The starting design is a 93-residue minibinder that lays four strands against the Bacillus protein CGEA, meeting both strands and loops of the target. All structures and binding effects described here are computed predictions, not measurements.

Target: MFLWICKSSICRQFSNIPLGTIITVVGKSGFVYGPAKLTNFNKKTGIVTLEEEALPSPNVTNVIQINCKCVESIITAKD

Starting design: DNALFQLIIKIKSPKNDVIVKALQLSSGEFYLNIQLNSNGVIFRAKSAREILDFFRKEIEKARKISPDGARLMQEAYEKLEREFIKNGLLPPQ

In silico complex, binder last:
Amino acid sequence: MFLWICKSSICRQFSNIPLGTIITVVGKSGFVYGPAKLTNFNKKTGIVTLEEEALPSPNVTNVIQINCKCVESIITAKD
Amino acid sequence: DNALFQLIIKIKSPKNDVIVKALQLSSGEFYLNIQLNSNGVIFRAKSAREILDFFRKEIEKARKISPDGARLMQEAYEKLEREFIKNGLLPPQ
Repeated sequence: MFLWICKSSICRQFSNIPLGTIITVVGKSGFVYGPAKLTNFNKKTGIVTLEEEALPSPNVTNVIQINCKCVESIITAKD
Repeated sequence: DNALFQLIIKIKSPKNDVIVKALQLSSGEFYLNIQLNSNGVIFRAKSAREILDFFRKEIEKARKISPDGARLMQEAYEKLEREFIKNGLLPPQ
């Protein structure tokens, strides 16, 4: 049954991205998250977790959590 | 989705931290995020010119609050403008 898929295509895209992949996410508001490492996607809640190195403290990691339903676009590295 | 153009500019001084993110998506639409320390603005436009016009206005606003922050934003603006020209999104000077 593809009804869930049709309504949540962007959320499905996160399921297909290997954890550890560096991605950039554009929110529906236009806010740009990343480039950051995709470290988790909770399929039950729709919560995407990204981690990026905090500046100026490179040993400190910023954790970004966004609901996949608030995502407009996912950008992977250009190859 | 793929970006036709993507640039991230991070510039800091002892007092201020500026992060600028600019994208053009495959739709052709541009996105600009400007962050001065913890304060950020978001802008969407259909052209690189509109992006730079908005950015210039934000620099003027920042100058009234943080001259050093505005100086860093101006540096980022100039880099973004050069990259837009390099990528054919604006005509040469």

Binder Lys21 and Asn33 hydrogen-bond to the target backbone around Val32, while binder Leu23, Leu25, Tyr31 and Ile42 cover a largely nonpolar surface. Each variant is compared with the reference, the best design so far. Mutations always name binder residues.

Q: How does predicted binding shift, if at all, with Ile42Leu?

A: It shifts downward. Ile42, on the binder's fourth strand, rests on target Gly30 and Phe31, and the leucine variant has no reliable pose. Since the two side chains match in size and greasiness, shape probably matters here.

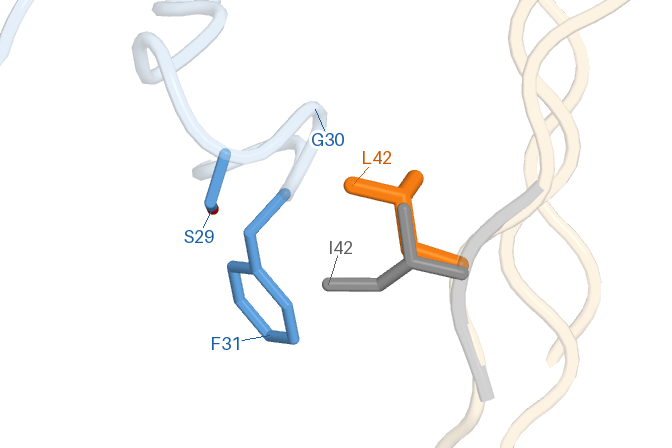
Ile42Leu overlaid on the reference pose, with the old side chain gray, the new one orange, and target Ser29, Gly30 and Phe31 blue. The close-ups each come from a single predicted structure, whose polar contacts are dashed; the text follows the consensus of the predictions, so the two can differ.

Q: Is Arg44Tyr predicted to make a better binder?

A: No, a worse one. Binder Arg44, also on the fourth strand, forms a salt bridge with target Glu72 and hydrogen-bonds to the backbone of target Lys28 and Ser29. The variant cannot be placed with confidence, but a neutral tyrosine could not supply that charge pairing.

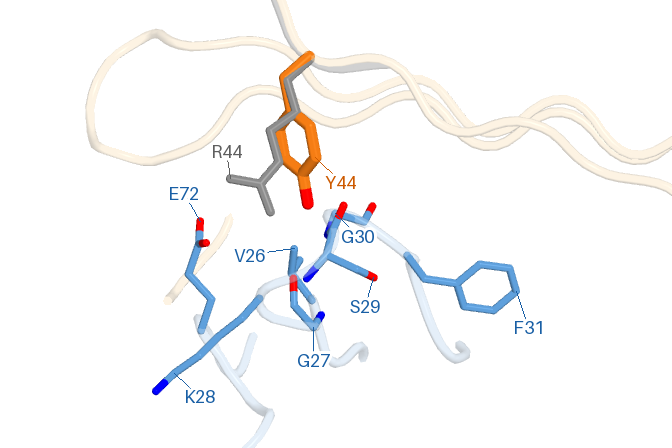
Arg44Tyr overlaid on the reference pose, near target Lys28, Ser29 and Glu72.

Q: Compared with the reference, does Arg44His improve modelled binding?

A: No, it declines. Histidine is shorter than arginine and mostly uncharged, so it probably cannot link target Glu72 to the Lys28 loop. Its own contacts remain uncertain.

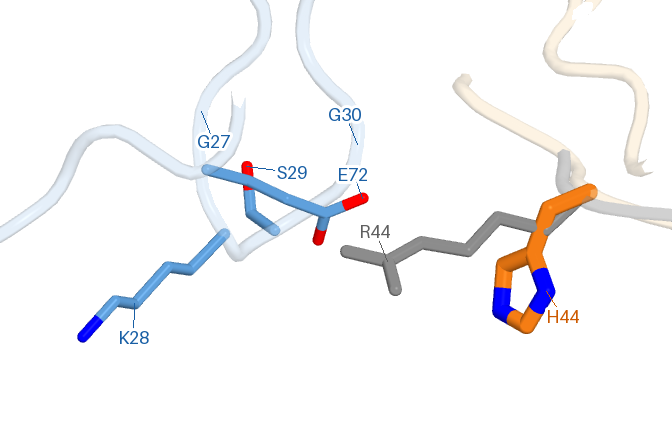
Arg44His overlaid on the reference pose, near target Lys28, Ser29 and Glu72.

Q: Up, down, or flat: predicted binding after Leu23Lys?

A: Down. Leu23, on the binder's second strand, sits against target Val32 and Ile75. No dependable pose emerges with lysine, whose charge would likely be costly to bury between these hydrocarbon side chains.

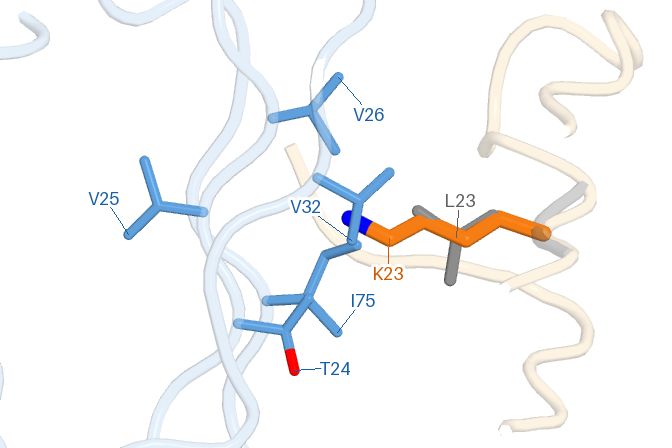
Leu23Lys overlaid on the reference pose, near target Val32 and Ile75.

Q: True or false: Leu4Asn with Tyr31Met is expected to bind less tightly than the reference.

A: True, it is expected to bind less tightly. Binder Leu4, on the first strand, has no lasting target contact, whereas Tyr31, on the third, lies against target Val26 and Gly30 and hydrogen-bonds to target Glu72. That makes Tyr31Met the likelier cause, but the pose is uncertain and neither mutation is tested alone.

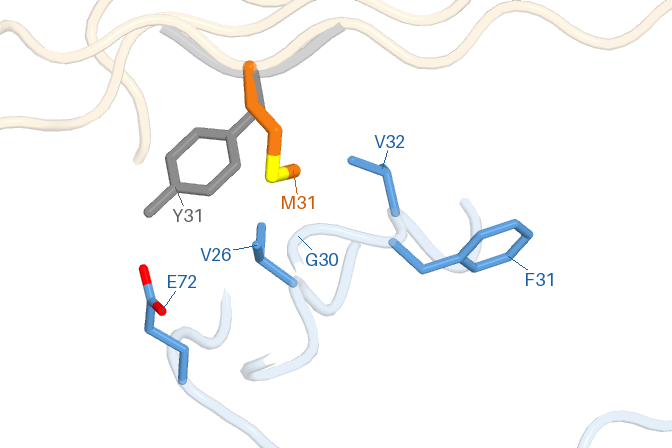
Tyr31Met overlaid on the reference pose, near target Val26, Gly30 and Glu72.

Q: How does computed binding shift with Lys21Leu plus Ile42Phe?

A: It shifts downward. Binder Lys21, on the second strand, leans on target Val32 and hydrogen-bonds to the backbone there and at target Gly34. Leucine's side chain cannot make those bonds, and phenylalanine may crowd target Gly30 and Phe31. The pose is unresolved, and either mutation could be responsible.

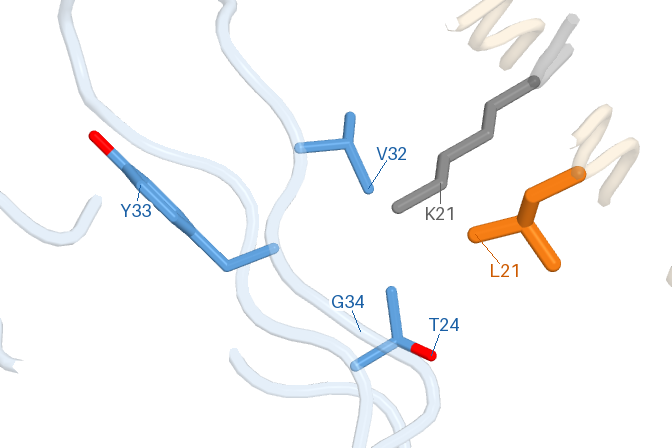
Lys21Leu beside target Val32, Tyr33 and Gly34.

Q: Does Ile8Trp with Tyr31Phe make a better binder in the prediction?

A: No, it is about the same, and the starting design remains the reference. Tryptophan, on the binder's first strand, meets target Pro35 as isoleucine does. Phenylalanine keeps the packing on target Val26 and Gly30 but lacks the hydroxyl that bonds to target Glu72, and binder Arg44 loses its bond to target Ser29. Those bonds look dispensable, unless tryptophan offsets their loss.

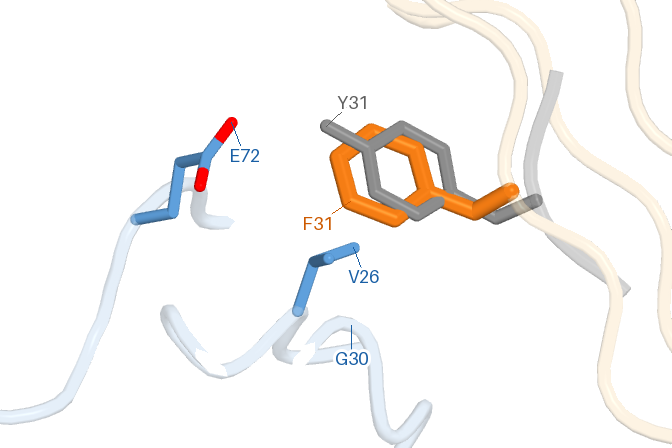
Tyr31Phe beside target Val26, Gly30 and Glu72.

Q: Against the reference, does the Gln6Leu variant show improved predicted binding?

A: No, it declines. Gln6, on the binder's first strand, hydrogen-bonds to target Thr24. The variant gives no trustworthy pose, but leucine has no polar group to offer the threonine, which may explain the drop.

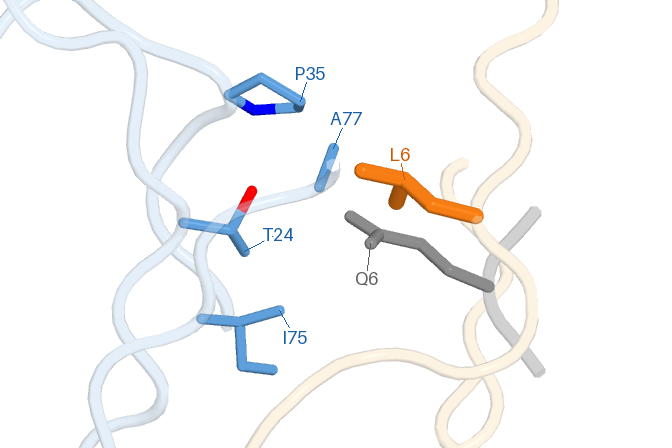
Gln6Leu beside target Thr24, Pro35 and Ile75.

Q: Up, down, or flat: modelled binding after Ile8Thr plus Ile42Pro?

A: Up, and this variant becomes the reference. Proline preserves the packing on target Gly30 and Phe31, while threonine only grazes target Gly34 and Pro35, giving up isoleucine's firmer contact with the latter. Binder Ala3 also leaves target Ile75, and binder Arg44 loses its bond to target Ser29. These contacts do not explain the gain, and neither mutation can be credited alone.

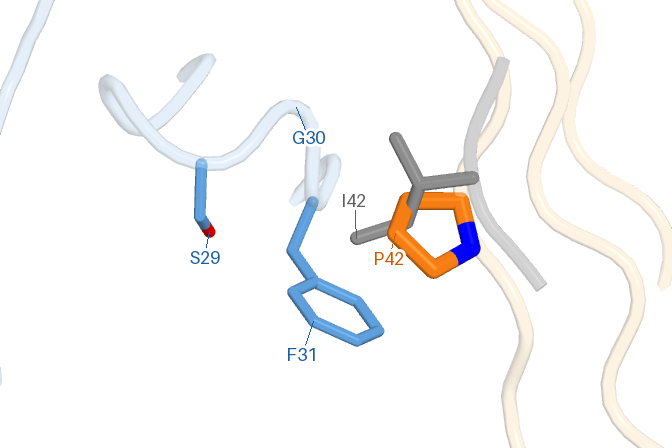
Ile42Pro beside target Ser29, Gly30 and Phe31.

Q: True or false: the Leu23Tyr variant is predicted to bind less tightly than the new reference.

A: True, and by a wide margin. In this reference, binder Leu23 rests on target Ile75. Tyrosine's large ring and hydroxyl may not fit that nonpolar spot, although there is no reliable pose to confirm it.

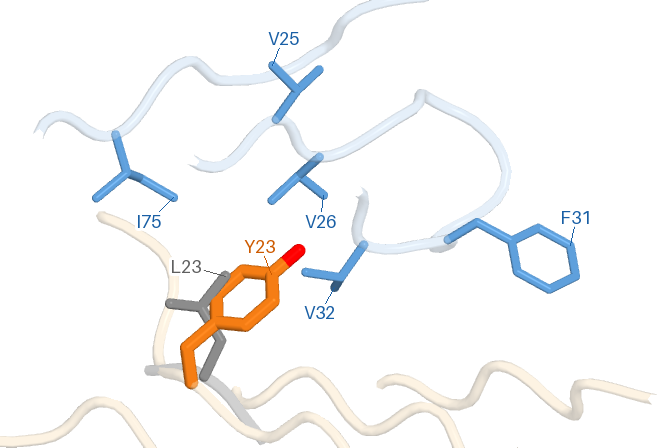
Leu23Tyr overlaid on the reference pose, near target Val26, Val32 and Ile75.

Q: Which way, if any, does predicted binding shift with Tyr31Gln?

A: Sharply downward. The mutation removes the ring that covers target Val26 and Gly30, and the variant's placement is uncertain. Glutamine could in principle still bond to target Glu72, but its polar amide probably suits the neighbouring nonpolar surface poorly.

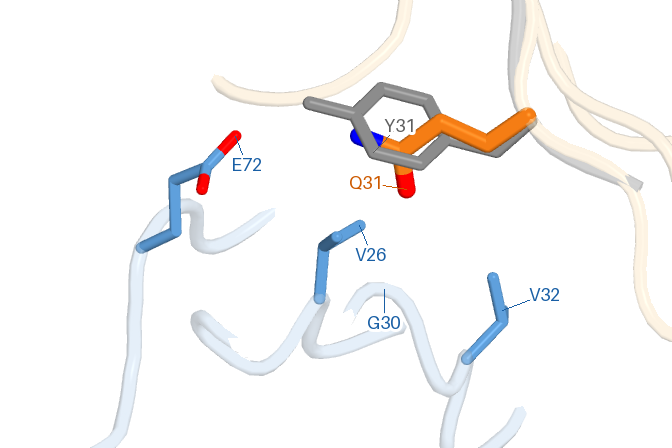
Tyr31Gln overlaid on the reference pose, near target Val26, Gly30 and Glu72.

Q: Is Lys12Phe with Arg44Lys computed to make a better binder?

A: No, a worse one. On the binder's first strand, Lys12 only brushes target Pro56 and Pro58, whereas phenylalanine settles on target Leu55. Binder Lys44, however, holds no steady contact, forfeiting arginine's salt bridge to target Glu72 and its bond to the target Lys28 backbone. That loss probably outweighs the new packing, suggesting that positive charge alone is not enough.

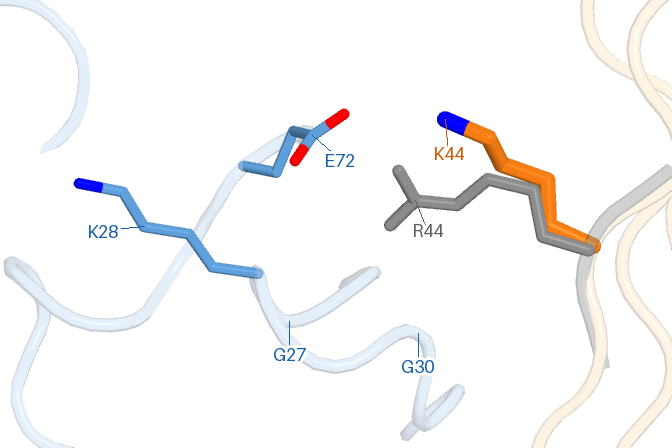
Arg44Lys beside target Gly27, Lys28 and Glu72.

Q: Relative to the reference, does Leu23Asp improve expected binding?

A: No, it declines steeply. A short, charged side chain replaces the leucine against target Ile75, and no clear pose results. Together with lysine and tyrosine, aspartate points to a need for a medium-sized, nonpolar residue here.

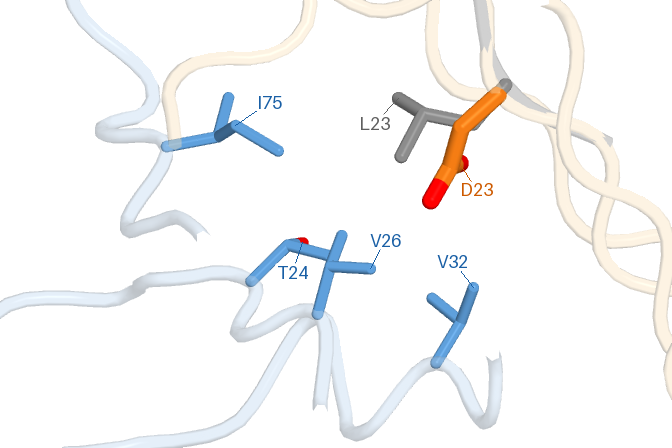
Leu23Asp overlaid on the reference pose, near target Val32 and Ile75.

Q: Up, down, or flat: predicted binding after Lys12Tyr plus Pro42Tyr?

A: Far down. Binder Lys12 hardly reaches the target, while binder Pro42 sits on target Gly30 and Phe31. Crowding by a ring at position 42 would fit the earlier phenylalanine result, but both come with a second mutation and neither has a dependable pose.

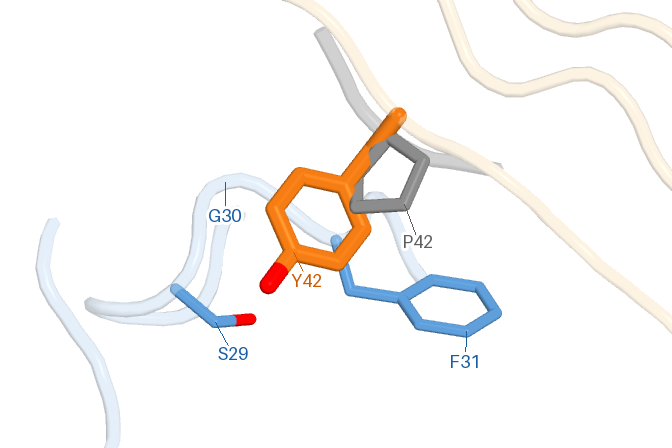
Pro42Tyr beside target Ser29, Gly30 and Phe31.

Q: True or false: the Leu25Phe variant is modelled as binding less tightly than the reference.

A: True, and the predicted loss is large. Leu25, on the binder's second strand, lies against target Ile75. Phenylalanine is also nonpolar, so its bulk or flat shape is the likely problem, though its contacts are unresolved.

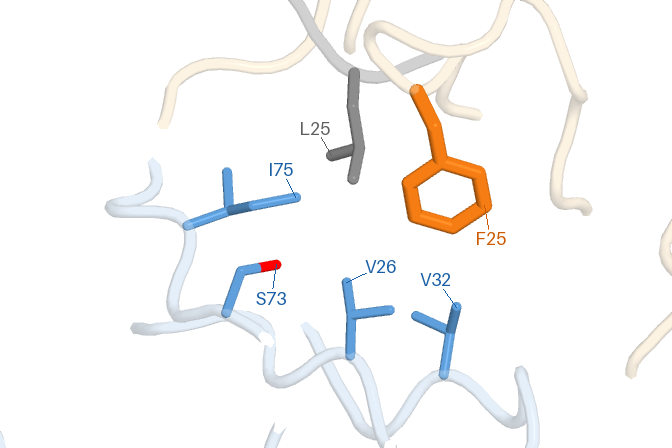
Leu25Phe beside target Val26, Ser73 and Ile75.

Q: How does computed binding shift, if at all, with Asp17Tyr?

A: It shifts upward, and the mutation joins the reference. Asp17, on the binder's second strand, only skims target Ser57. Tyrosine instead packs against target Leu55, and binder Ile19 now does too. The gain plausibly comes from extending nonpolar contact onto this target loop.

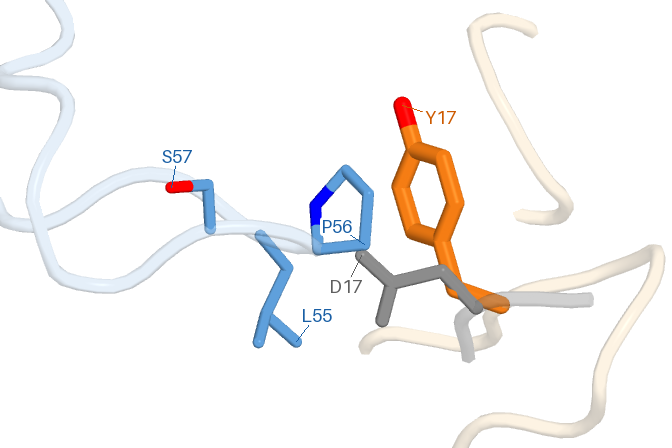
Asp17Tyr beside target Leu55, Pro56 and Ser57.

Q: Is Tyr31Val predicted to make a better binder?

A: Yes, and it is carried forward. Valine gives up tyrosine's packing and its bond to target Glu72, only lightly touching target Gly30 and Val32, and binder Leu25 leaves target Ile75. In exchange, binder Leu23 meets target Val32, binder Arg44 bonds to the target Gly27 backbone, and binder Asp1 adds a backbone bond with target Thr76. A compact, strand-favoring valine may let its neighbours settle better, as the longer glutamine and methionine may not.

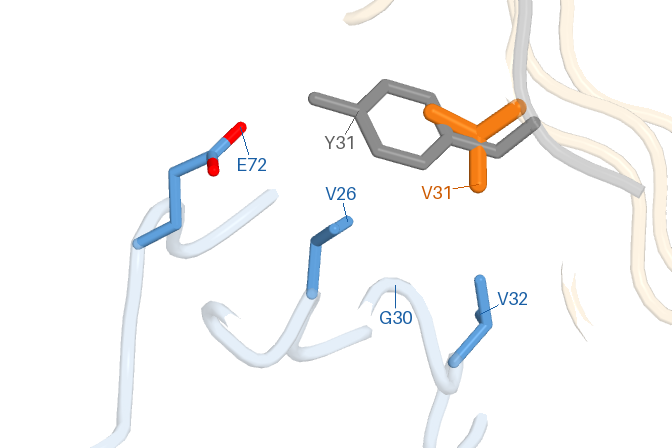
Tyr31Val beside target Val26, Gly30, Val32 and Glu72.

The best design overall carries Ile8Thr, Asp17Tyr, Tyr31Val and Ile42Pro. It ranks far above the start, with a confidently predicted interface.

Final design: DNALFQLTIKIKSPKNYVIVKALQLSSGEFVLNIQLNSNGVPFRAKSAREILDFFRKEIEKARKISPDGARLMQEAYEKLEREFIKNGLLPPQ

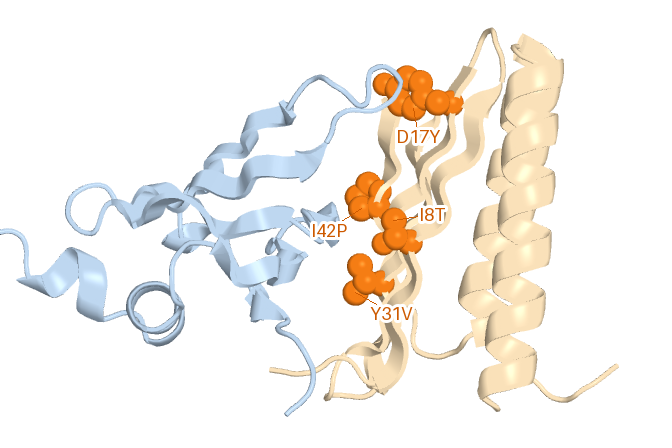
The final complex, with the target pale blue, the binder pale orange and side chains that differ from the start as orange spheres.

Against this target, the predictions favor polar side chains that hold its exposed backbone: binder Lys21 and Asn33 around target Val32, and binder Arg44 at target Gly27 and Lys28, with a salt bridge to target Glu72. Binder Gln6 adds a hydrogen bond to target Thr24, and binder Asp1 pairs backbone to backbone with target Ile74 and Thr76.

For packing, they favor leucines at binder positions 23 and 25, a small valine at 31, proline at 42 against target Gly30 and Phe31 (tested only alongside binder Thr8), and tyrosine at 17 over target Leu55 and Pro56. They disfavor charge at binder position 23, aromatic rings at 23, 25 and probably 42, glutamine at 31, and the tested replacements for binder Gln6 and Arg44.